# Mutations in a minibinder against a GNAT family acetyltransferase

The target is an acetyltransferase (GNAT) family protein from Bacteroidota.

Target sequence: MKLELIHDNYPWNLLLLADPDRAAISRYLGNSDCYVARDGEVLAGVAVLHSLSGTTAELMNIAVDPGLQQKGYGSRILSLLINRLKDQGFQLLEVGTGTFGYQLKFYQKLGFRVTAIRKDFFLEHYPEPVMEEGLQHKDMLLLSLDLTGSGQ

Starting binder: MTQFERLLALIAEMAEQSENPDGFNRLYDQAVEAYEEVLEKTGSEREAYYAAQEIYFKANGIRR

All structures and effects described here are model predictions, and none has been tested by experiment.

Design 1. With p.Tyr56Phe, in the binder's third helix, predicted binding is essentially unchanged from the starting design, which remains the parent. Removing the hydroxyl costs a hydrogen bond to the backbone of target Leu16, but the ring stays against target Leu17 and now reaches Pro20. The extra nonpolar contact may offset the lost bond.

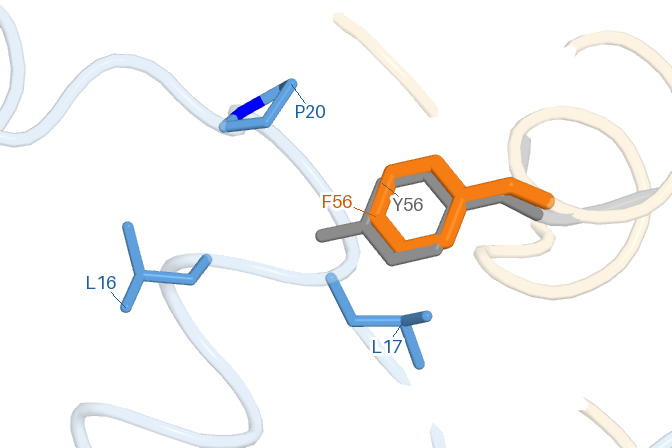
The p.Tyr56Phe site, with the old side chain in gray, the new one in orange, and target Leu16, Leu17 and Pro20 in blue. In every panel, a dashed line is a polar contact in that particular model; the discussion ignores those that don't recur across predictions.

Design 2. The combination p.Met14Pro + p.Asn60Tyr + p.Arg64Gln is far less likely to bind, by the model, which finds no reliable docking arrangement. In the parent, Met14 lies against target Asn13, Leu16 and Leu17, Asn60 hydrogen-bonds to the backbone of target Ile62 and Val64, and Arg64 to that of target Met60. Proline could disrupt the first helix, and tyrosine cannot reproduce an amide's bonding, but neither effect is isolated.

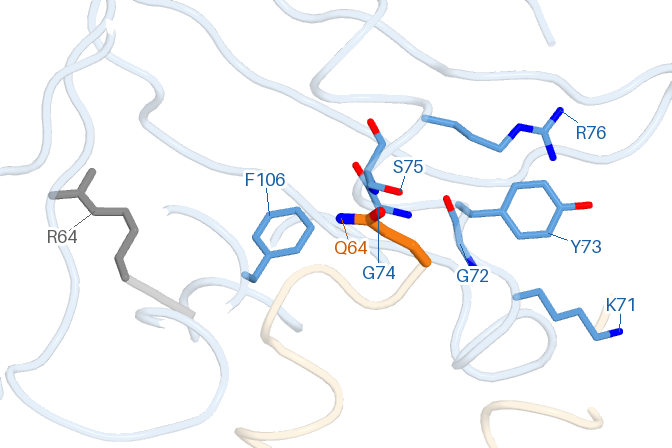
The p.Arg64Gln mutation overlaid on the parent's pose, near target Lys71 to Arg76 and Phe106.

Design 3. For p.Tyr49His, predicted affinity is about the same, and the parent is kept. Histidine preserves this third-helix position's hydrogen bond to target Glu128, although binder Gln3 stops packing against that glutamate. Either polar ring appears adequate.

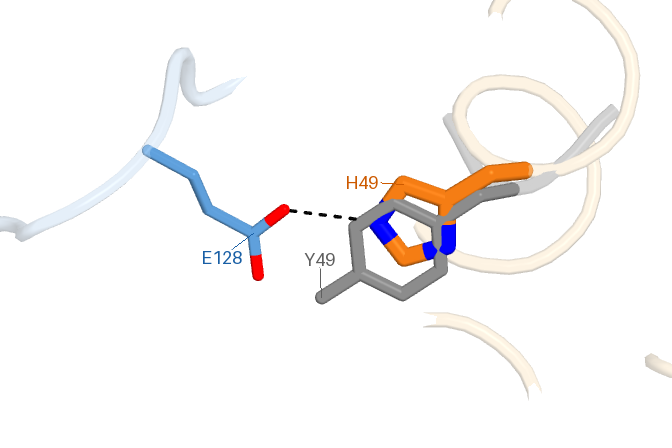
The p.Tyr49His site with target Glu128.

Design 4. Predicted binding is sharply reduced by p.Met14Tyr + p.Gly23Phe + p.Leu27Ile, and the binder cannot be placed with confidence. Besides replacing Met14, the mutations alter two second-helix residues: Gly23, which grazes target Pro66 and Gly67, and Leu27, which grazes target Leu17. A ring in place of glycine may crowd the target's loop, though the three effects cannot be separated.

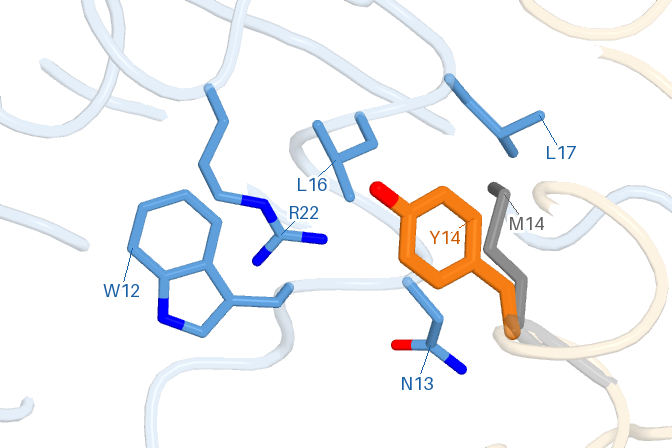
The p.Met14Tyr mutation overlaid on the parent's pose, near target Trp12, Asn13, Leu16, Leu17 and Arg22.

Design 5. The third-helix mutation p.Gln53Glu is predicted to weaken binding. Glutamine lightly touches target Glu128 to Met131, whereas glutamate brushes only Pro129 and Met131. Binder Tyr49 and Glu54 also lose their hydrogen bonds to target Glu128 and the Glu133 backbone, respectively. An added negative charge is probably unwelcome beside this acidic loop.

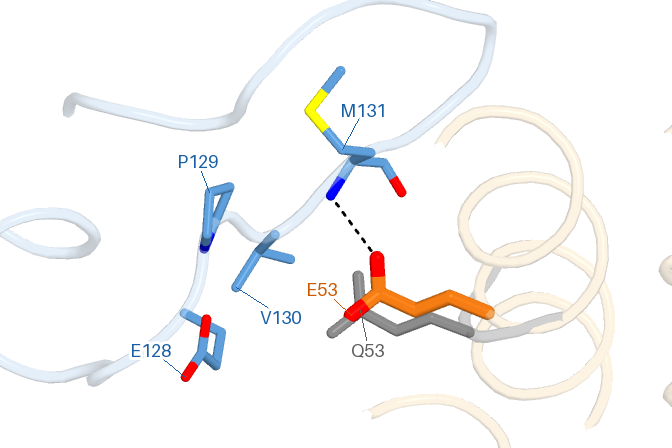
The p.Gln53Glu site with target Glu128, Pro129, Val130 and Met131.

Design 6. With p.Phe24Met, in the second helix, predicted affinity is lower. The parent's phenylalanine rests against target Asn13 and Pro66, while the methionine variant has no dependable binding geometry. A flat, rigid ring may suit this surface better than a flexible chain, as aromatic rings often stack well on proline.

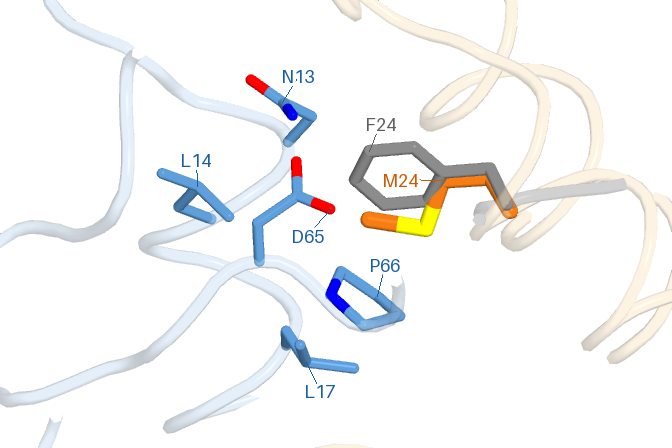
The p.Phe24Met site with target Asn13, Leu14, Leu17, Asp65 and Pro66.

Design 7. The variant p.Met14Gln + p.Gln53Phe + p.Arg64Asp is superior by the score and becomes the parent. Binder Gln14 gives up methionine's packing on target Leu16 and Leu17 but hydrogen-bonds to the backbone of target Asn13. Binder Phe53 turns a glancing contact into nonpolar packing on target Val130. At the binder's C-terminus, Asp64 leaves target Met60 for Gly72 and Ser75, bonding to the serine's backbone and side chain. That site adjoins the start of a target helix, where free backbone NH groups often welcome a carboxylate. Any of the three mutations could account for the gain.

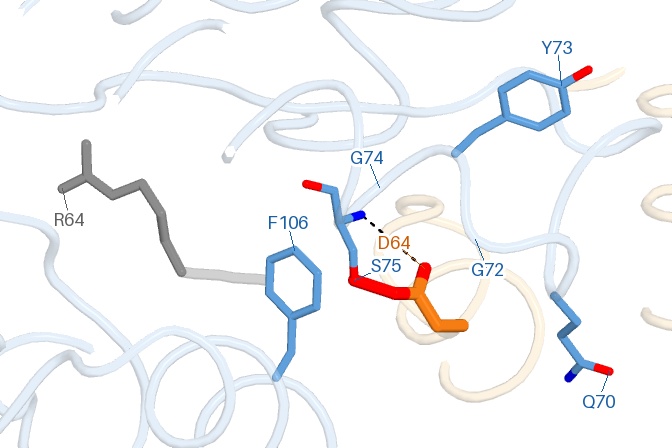
The p.Arg64Asp site, with the earlier binder overlaid on the new pose, near target Gln70, Gly72 to Ser75 and Phe106.

Design 8. Predicted affinity is much lower for p.Gln17Glu + p.Phe24Ser + p.Phe57Leu, and no trustworthy complex emerges. In the parent, Gln17 skims target Trp12 and Asn13, Phe24 covers target Asn13, Leu14 and Pro66, and Phe57 meets target Val130, Glu132 and His137. Losing the ring at binder position 24 is a plausible cause, given design 6, but the other mutations may contribute.

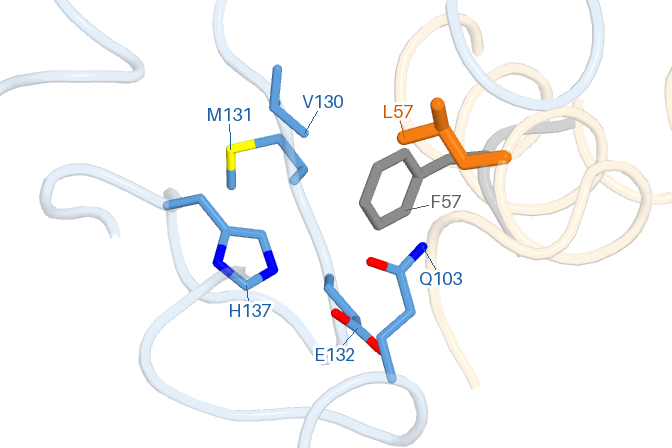
The p.Phe57Leu mutation overlaid on the parent's pose, near target Gln103, Val130 to Glu132 and His137.

Design 9. At the end of the third helix, p.Ala59Lys is inferior by the score. Both residues bond to target Gln69 through their backbone, so the long, charged side chain adds no contact of its own. Binder Lys58 loses its hold on target Tyr102, while binder Asp64 gains a backbone bond there. These exchanges do not clearly explain the decline.

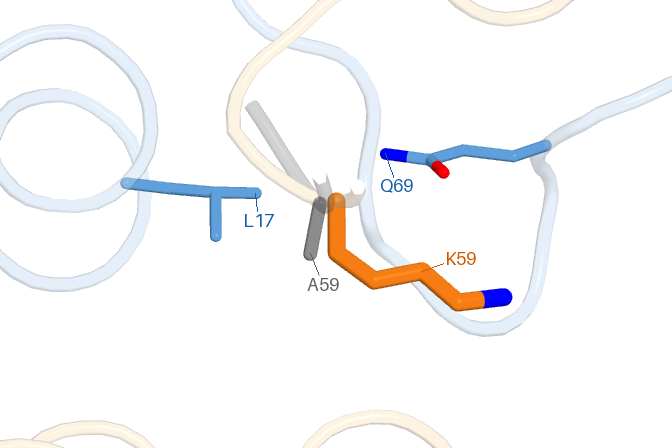
The p.Ala59Lys site with target Leu17 and Gln69.

Design 10. Predicted binding is greatly improved by p.Phe57Ile, which is carried forward into the new parent. This third-helix residue keeps its packing against target Glu132 but gives up Val130 and His137. Meanwhile, binder Asn60 gains hydrogen bonds to the backbone of target Ile62 and Val64 and packs against Ala63. The compact, branched side chain may let the binder's tail settle onto that target strand, outweighing the contacts that binder Tyr49 and Lys58 lose with target Glu128 and Tyr102.

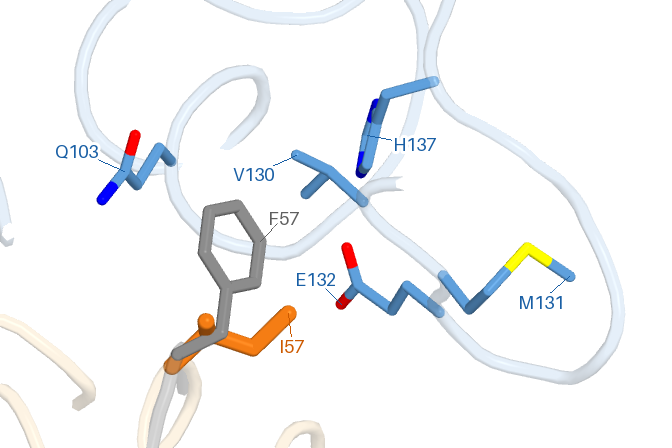
The p.Phe57Ile site with target Gln103, Val130 to Glu132 and His137.

Design 11. Together, p.Gln14Met + p.Gln17Asn + p.Phe24Tyr are predicted to weaken binding. Binder Met14 recovers target Leu16 and Leu17 but forfeits the bond to the Asn13 backbone. Binder Asn17 only brushes that asparagine, while Tyr24 hydrogen-bonds to it and loses target Leu14. Elsewhere, the salt bridge from binder Glu19 to target Arg38 disappears, as does the bond from binder Asn60 to target Ile62. These losses may outweigh the new contacts, with no single mutation implicated.

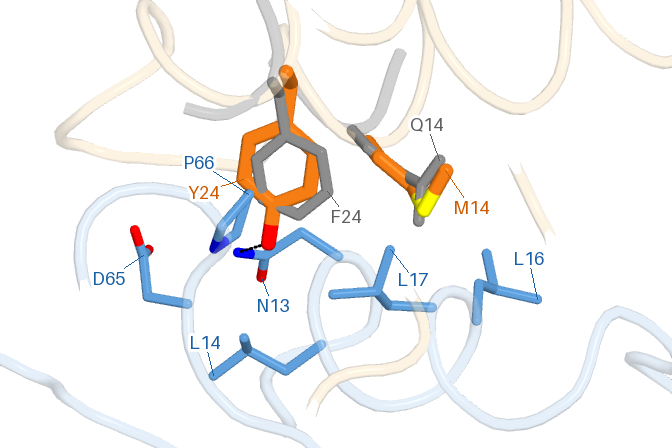
The p.Phe24Tyr and p.Gln14Met sites with target Asn13, Leu14, Leu16, Leu17, Asp65 and Pro66.

Design 12. The set p.Leu27Val + p.Tyr49Trp + p.Gly61Pro leaves predicted binding about level and is not adopted. Binder position 27 shifts its faint contact from target Leu17 to Pro66, and position 49 loses its slight contact with target Glu128. In the tail, proline, which has no backbone NH, replaces glycine's hydrogen bond to target Val64 with packing against Val64, Asp65, Pro66 and Gln69. Gains and losses may roughly cancel.

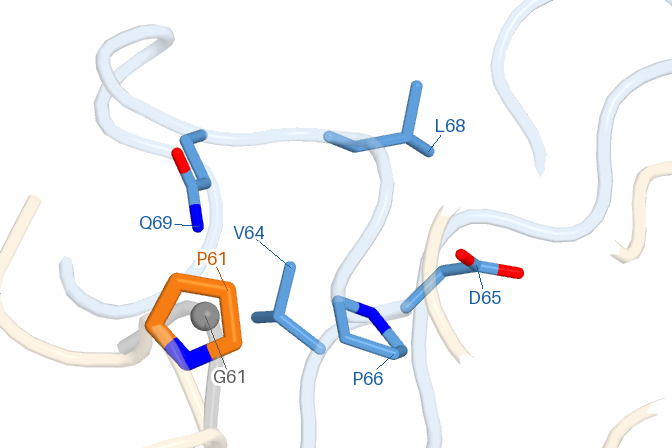
The p.Gly61Pro site with target Val64, Asp65, Pro66, Leu68 and Gln69.

Design 13. With p.Lys58Arg, in the third helix, the binder is less likely to bind, by the model. Lysine forms a salt bridge with target Glu133, lies against Glu132 and bonds through its backbone to Gln69. Arginine turns to target Tyr102 instead, and binder Asn60 loses its contacts with target Ile62 and Ala63. Conserving the charge seems insufficient when the bulkier group sits differently.

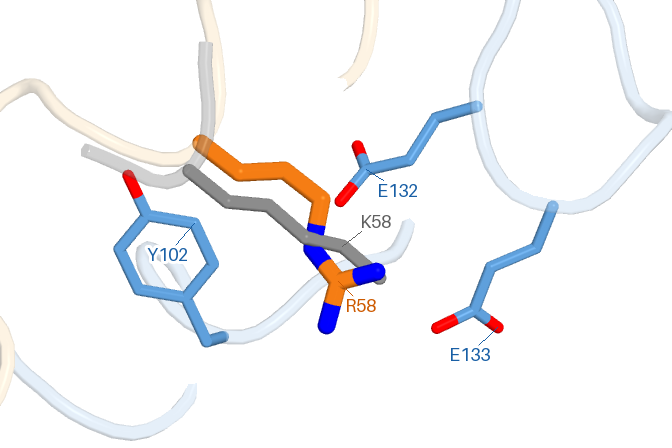
The p.Lys58Arg site with target Tyr102, Glu132 and Glu133.

Design 14. Predicted affinity is far lower with p.Leu10His, in the first helix. Histidine packs against target Leu16, which leucine scarcely reaches, yet binder Asn60 loses both hydrogen bonds to the target strand. The polar ring may shift the whole binder, so that a local gain costs a more valuable distant contact.

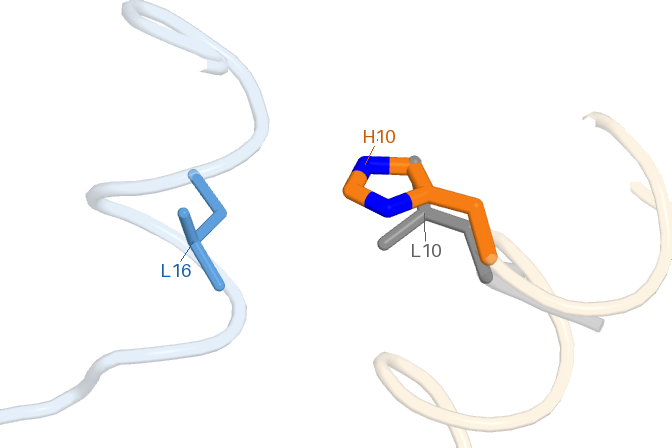
The p.Leu10His site with target Leu16.

Design 15. The variant p.Gln14Arg + p.Gly23Leu + p.Asp64Ile is markedly inferior by the score, and its placement on the target is uncertain. In the parent, Gln14 bonds to the backbone of target Asn13, Gly23 skirts target Asp65 to Gly67, and the Asp64 backbone bonds to target Tyr102. Size or charge changes at all three sites, so this design alone cannot identify the cause.

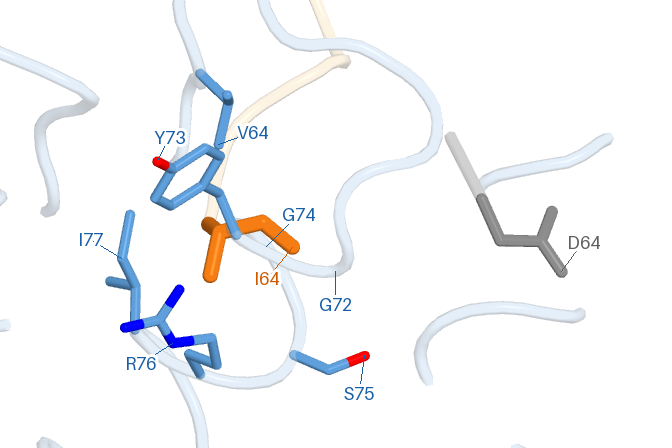
The p.Asp64Ile mutation overlaid on the parent's pose, near target Val64 and Gly72 to Ile77.

Design 16. On its own, p.Gly23Leu is predicted to weaken binding severely, again leaving no credible docked structure. It is therefore sufficient to explain design 15. The glycine's slight contact with target Asp65 to Gly67 probably marks a close approach with no room for a large side chain, which also fits the phenylalanine in design 4.

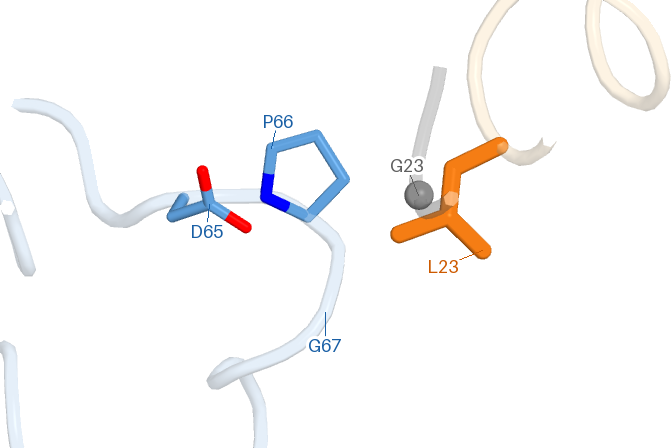
The p.Gly23Leu site with target Asp65, Pro66 and Gly67.

Design 17. Predicted binding is greatly reduced by p.Tyr50Asp, in the third helix. Tyrosine lies against target Met131, which aspartate hardly reaches, and binder Asn60 again loses its bonds to the target strand. A short, charged side chain is probably a poor partner for methionine, particularly within an acidic loop.

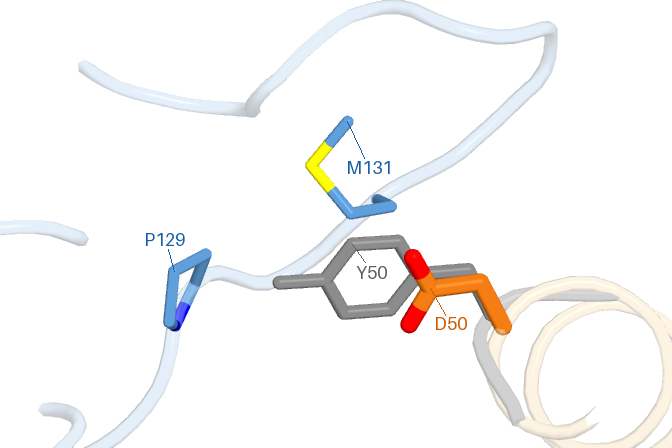
The p.Tyr50Asp site with target Pro129 and Met131.

Design 18. For p.Gln3Arg + p.Gln14Ala + p.Ile62Tyr, predicted affinity is much lower. Binder Arg3 gains a salt bridge to target Glu128, while Ala14 still touches target Asn13 but loses the hydrogen bond. Binder Ile62 nestles among target Ala63, Val64, Gly74, Tyr102 and Phe106, whereas tyrosine makes no lasting contact. Vacating this largely nonpolar pocket is a likely cause, though it is not tested alone.

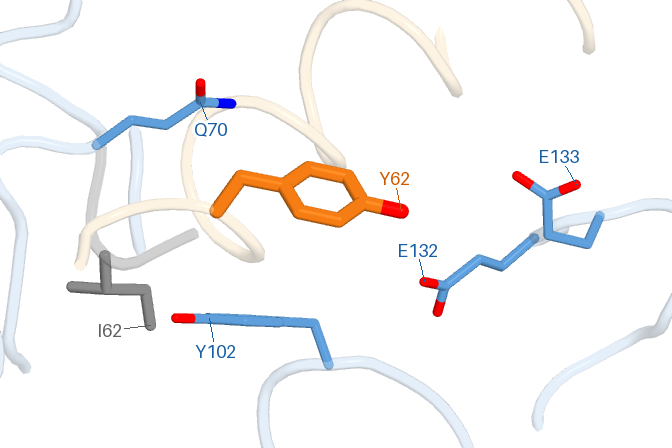
The p.Ile62Tyr site, with the parent overlaid on the new pose, near target Gln70, Tyr102, Glu132 and Glu133.

Design 19. The mutation p.Ser18Gln makes the binder far less likely to bind, by the model, and no well-defined complex results. The serine sits in the loop between the first two helices and only grazes target Asn13 and Asp65. Such light contacts do not explain the loss, although a longer side chain might crowd the interface or disturb the turn.

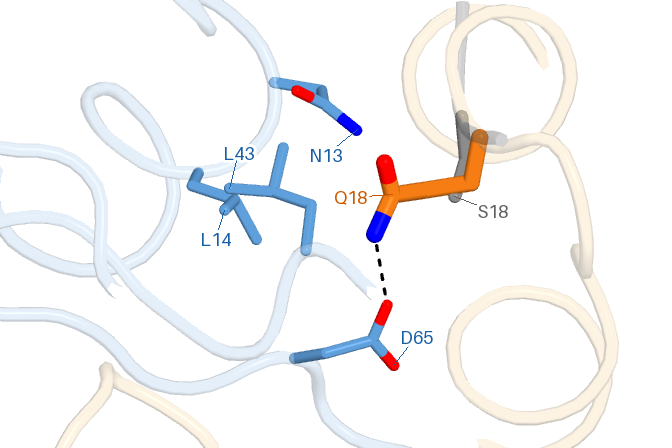
The p.Ser18Gln site with target Asn13, Leu14, Leu43 and Asp65.

The best overall is design 10, which carries p.Met14Gln + p.Gln53Phe + p.Phe57Ile + p.Arg64Asp. It has a confidently modelled interface and is far superior to the starting binder by the score.

Final binder: MTQFERLLALIAEQAEQSENPDGFNRLYDQAVEAYEEVLEKTGSEREAYYAAFEIYIKANGIRD

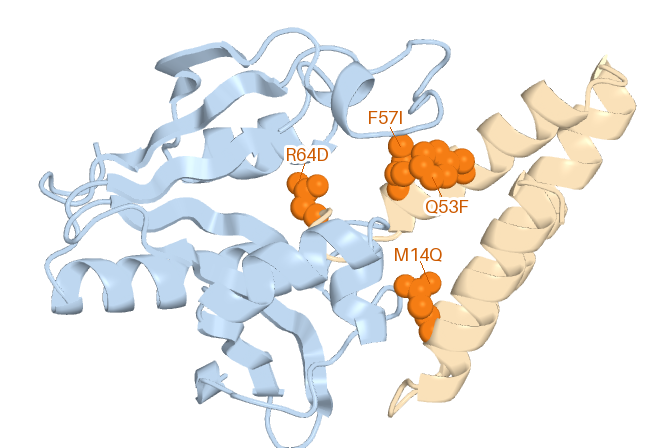
The final complex, with the target in pale blue, the binder in pale orange, and side chains that differ from the start as orange spheres.

The predictions favor a binder whose tail lies along the target strand from Ile62 to Val64. Binder Asn60 supplies an amide for hydrogen bonds to that backbone, and binder Ile62 an aliphatic side chain for the pocket beside target Tyr102 and Phe106. In the third helix, they favor compact isoleucine over phenylalanine at 57, lysine at 58 for target Glu133, alanine over lysine at 59, and an aromatic ring at 50 for target Met131. Another ring is preferred at binder position 24, against target Asn13 and Pro66. Binder Gln14, Phe53 and Asp64 are supported only as a group, while positions 49 and 56 tolerate the similar rings tried.

The predictions disfavor larger side chains at binder Ser18 and Gly23, histidine at 10, and acidic residues at 50 or 53, facing the target's glutamate-rich loop. They also caution against gaining a local contact at the cost of the bonds between binder Asn60 and the target strand.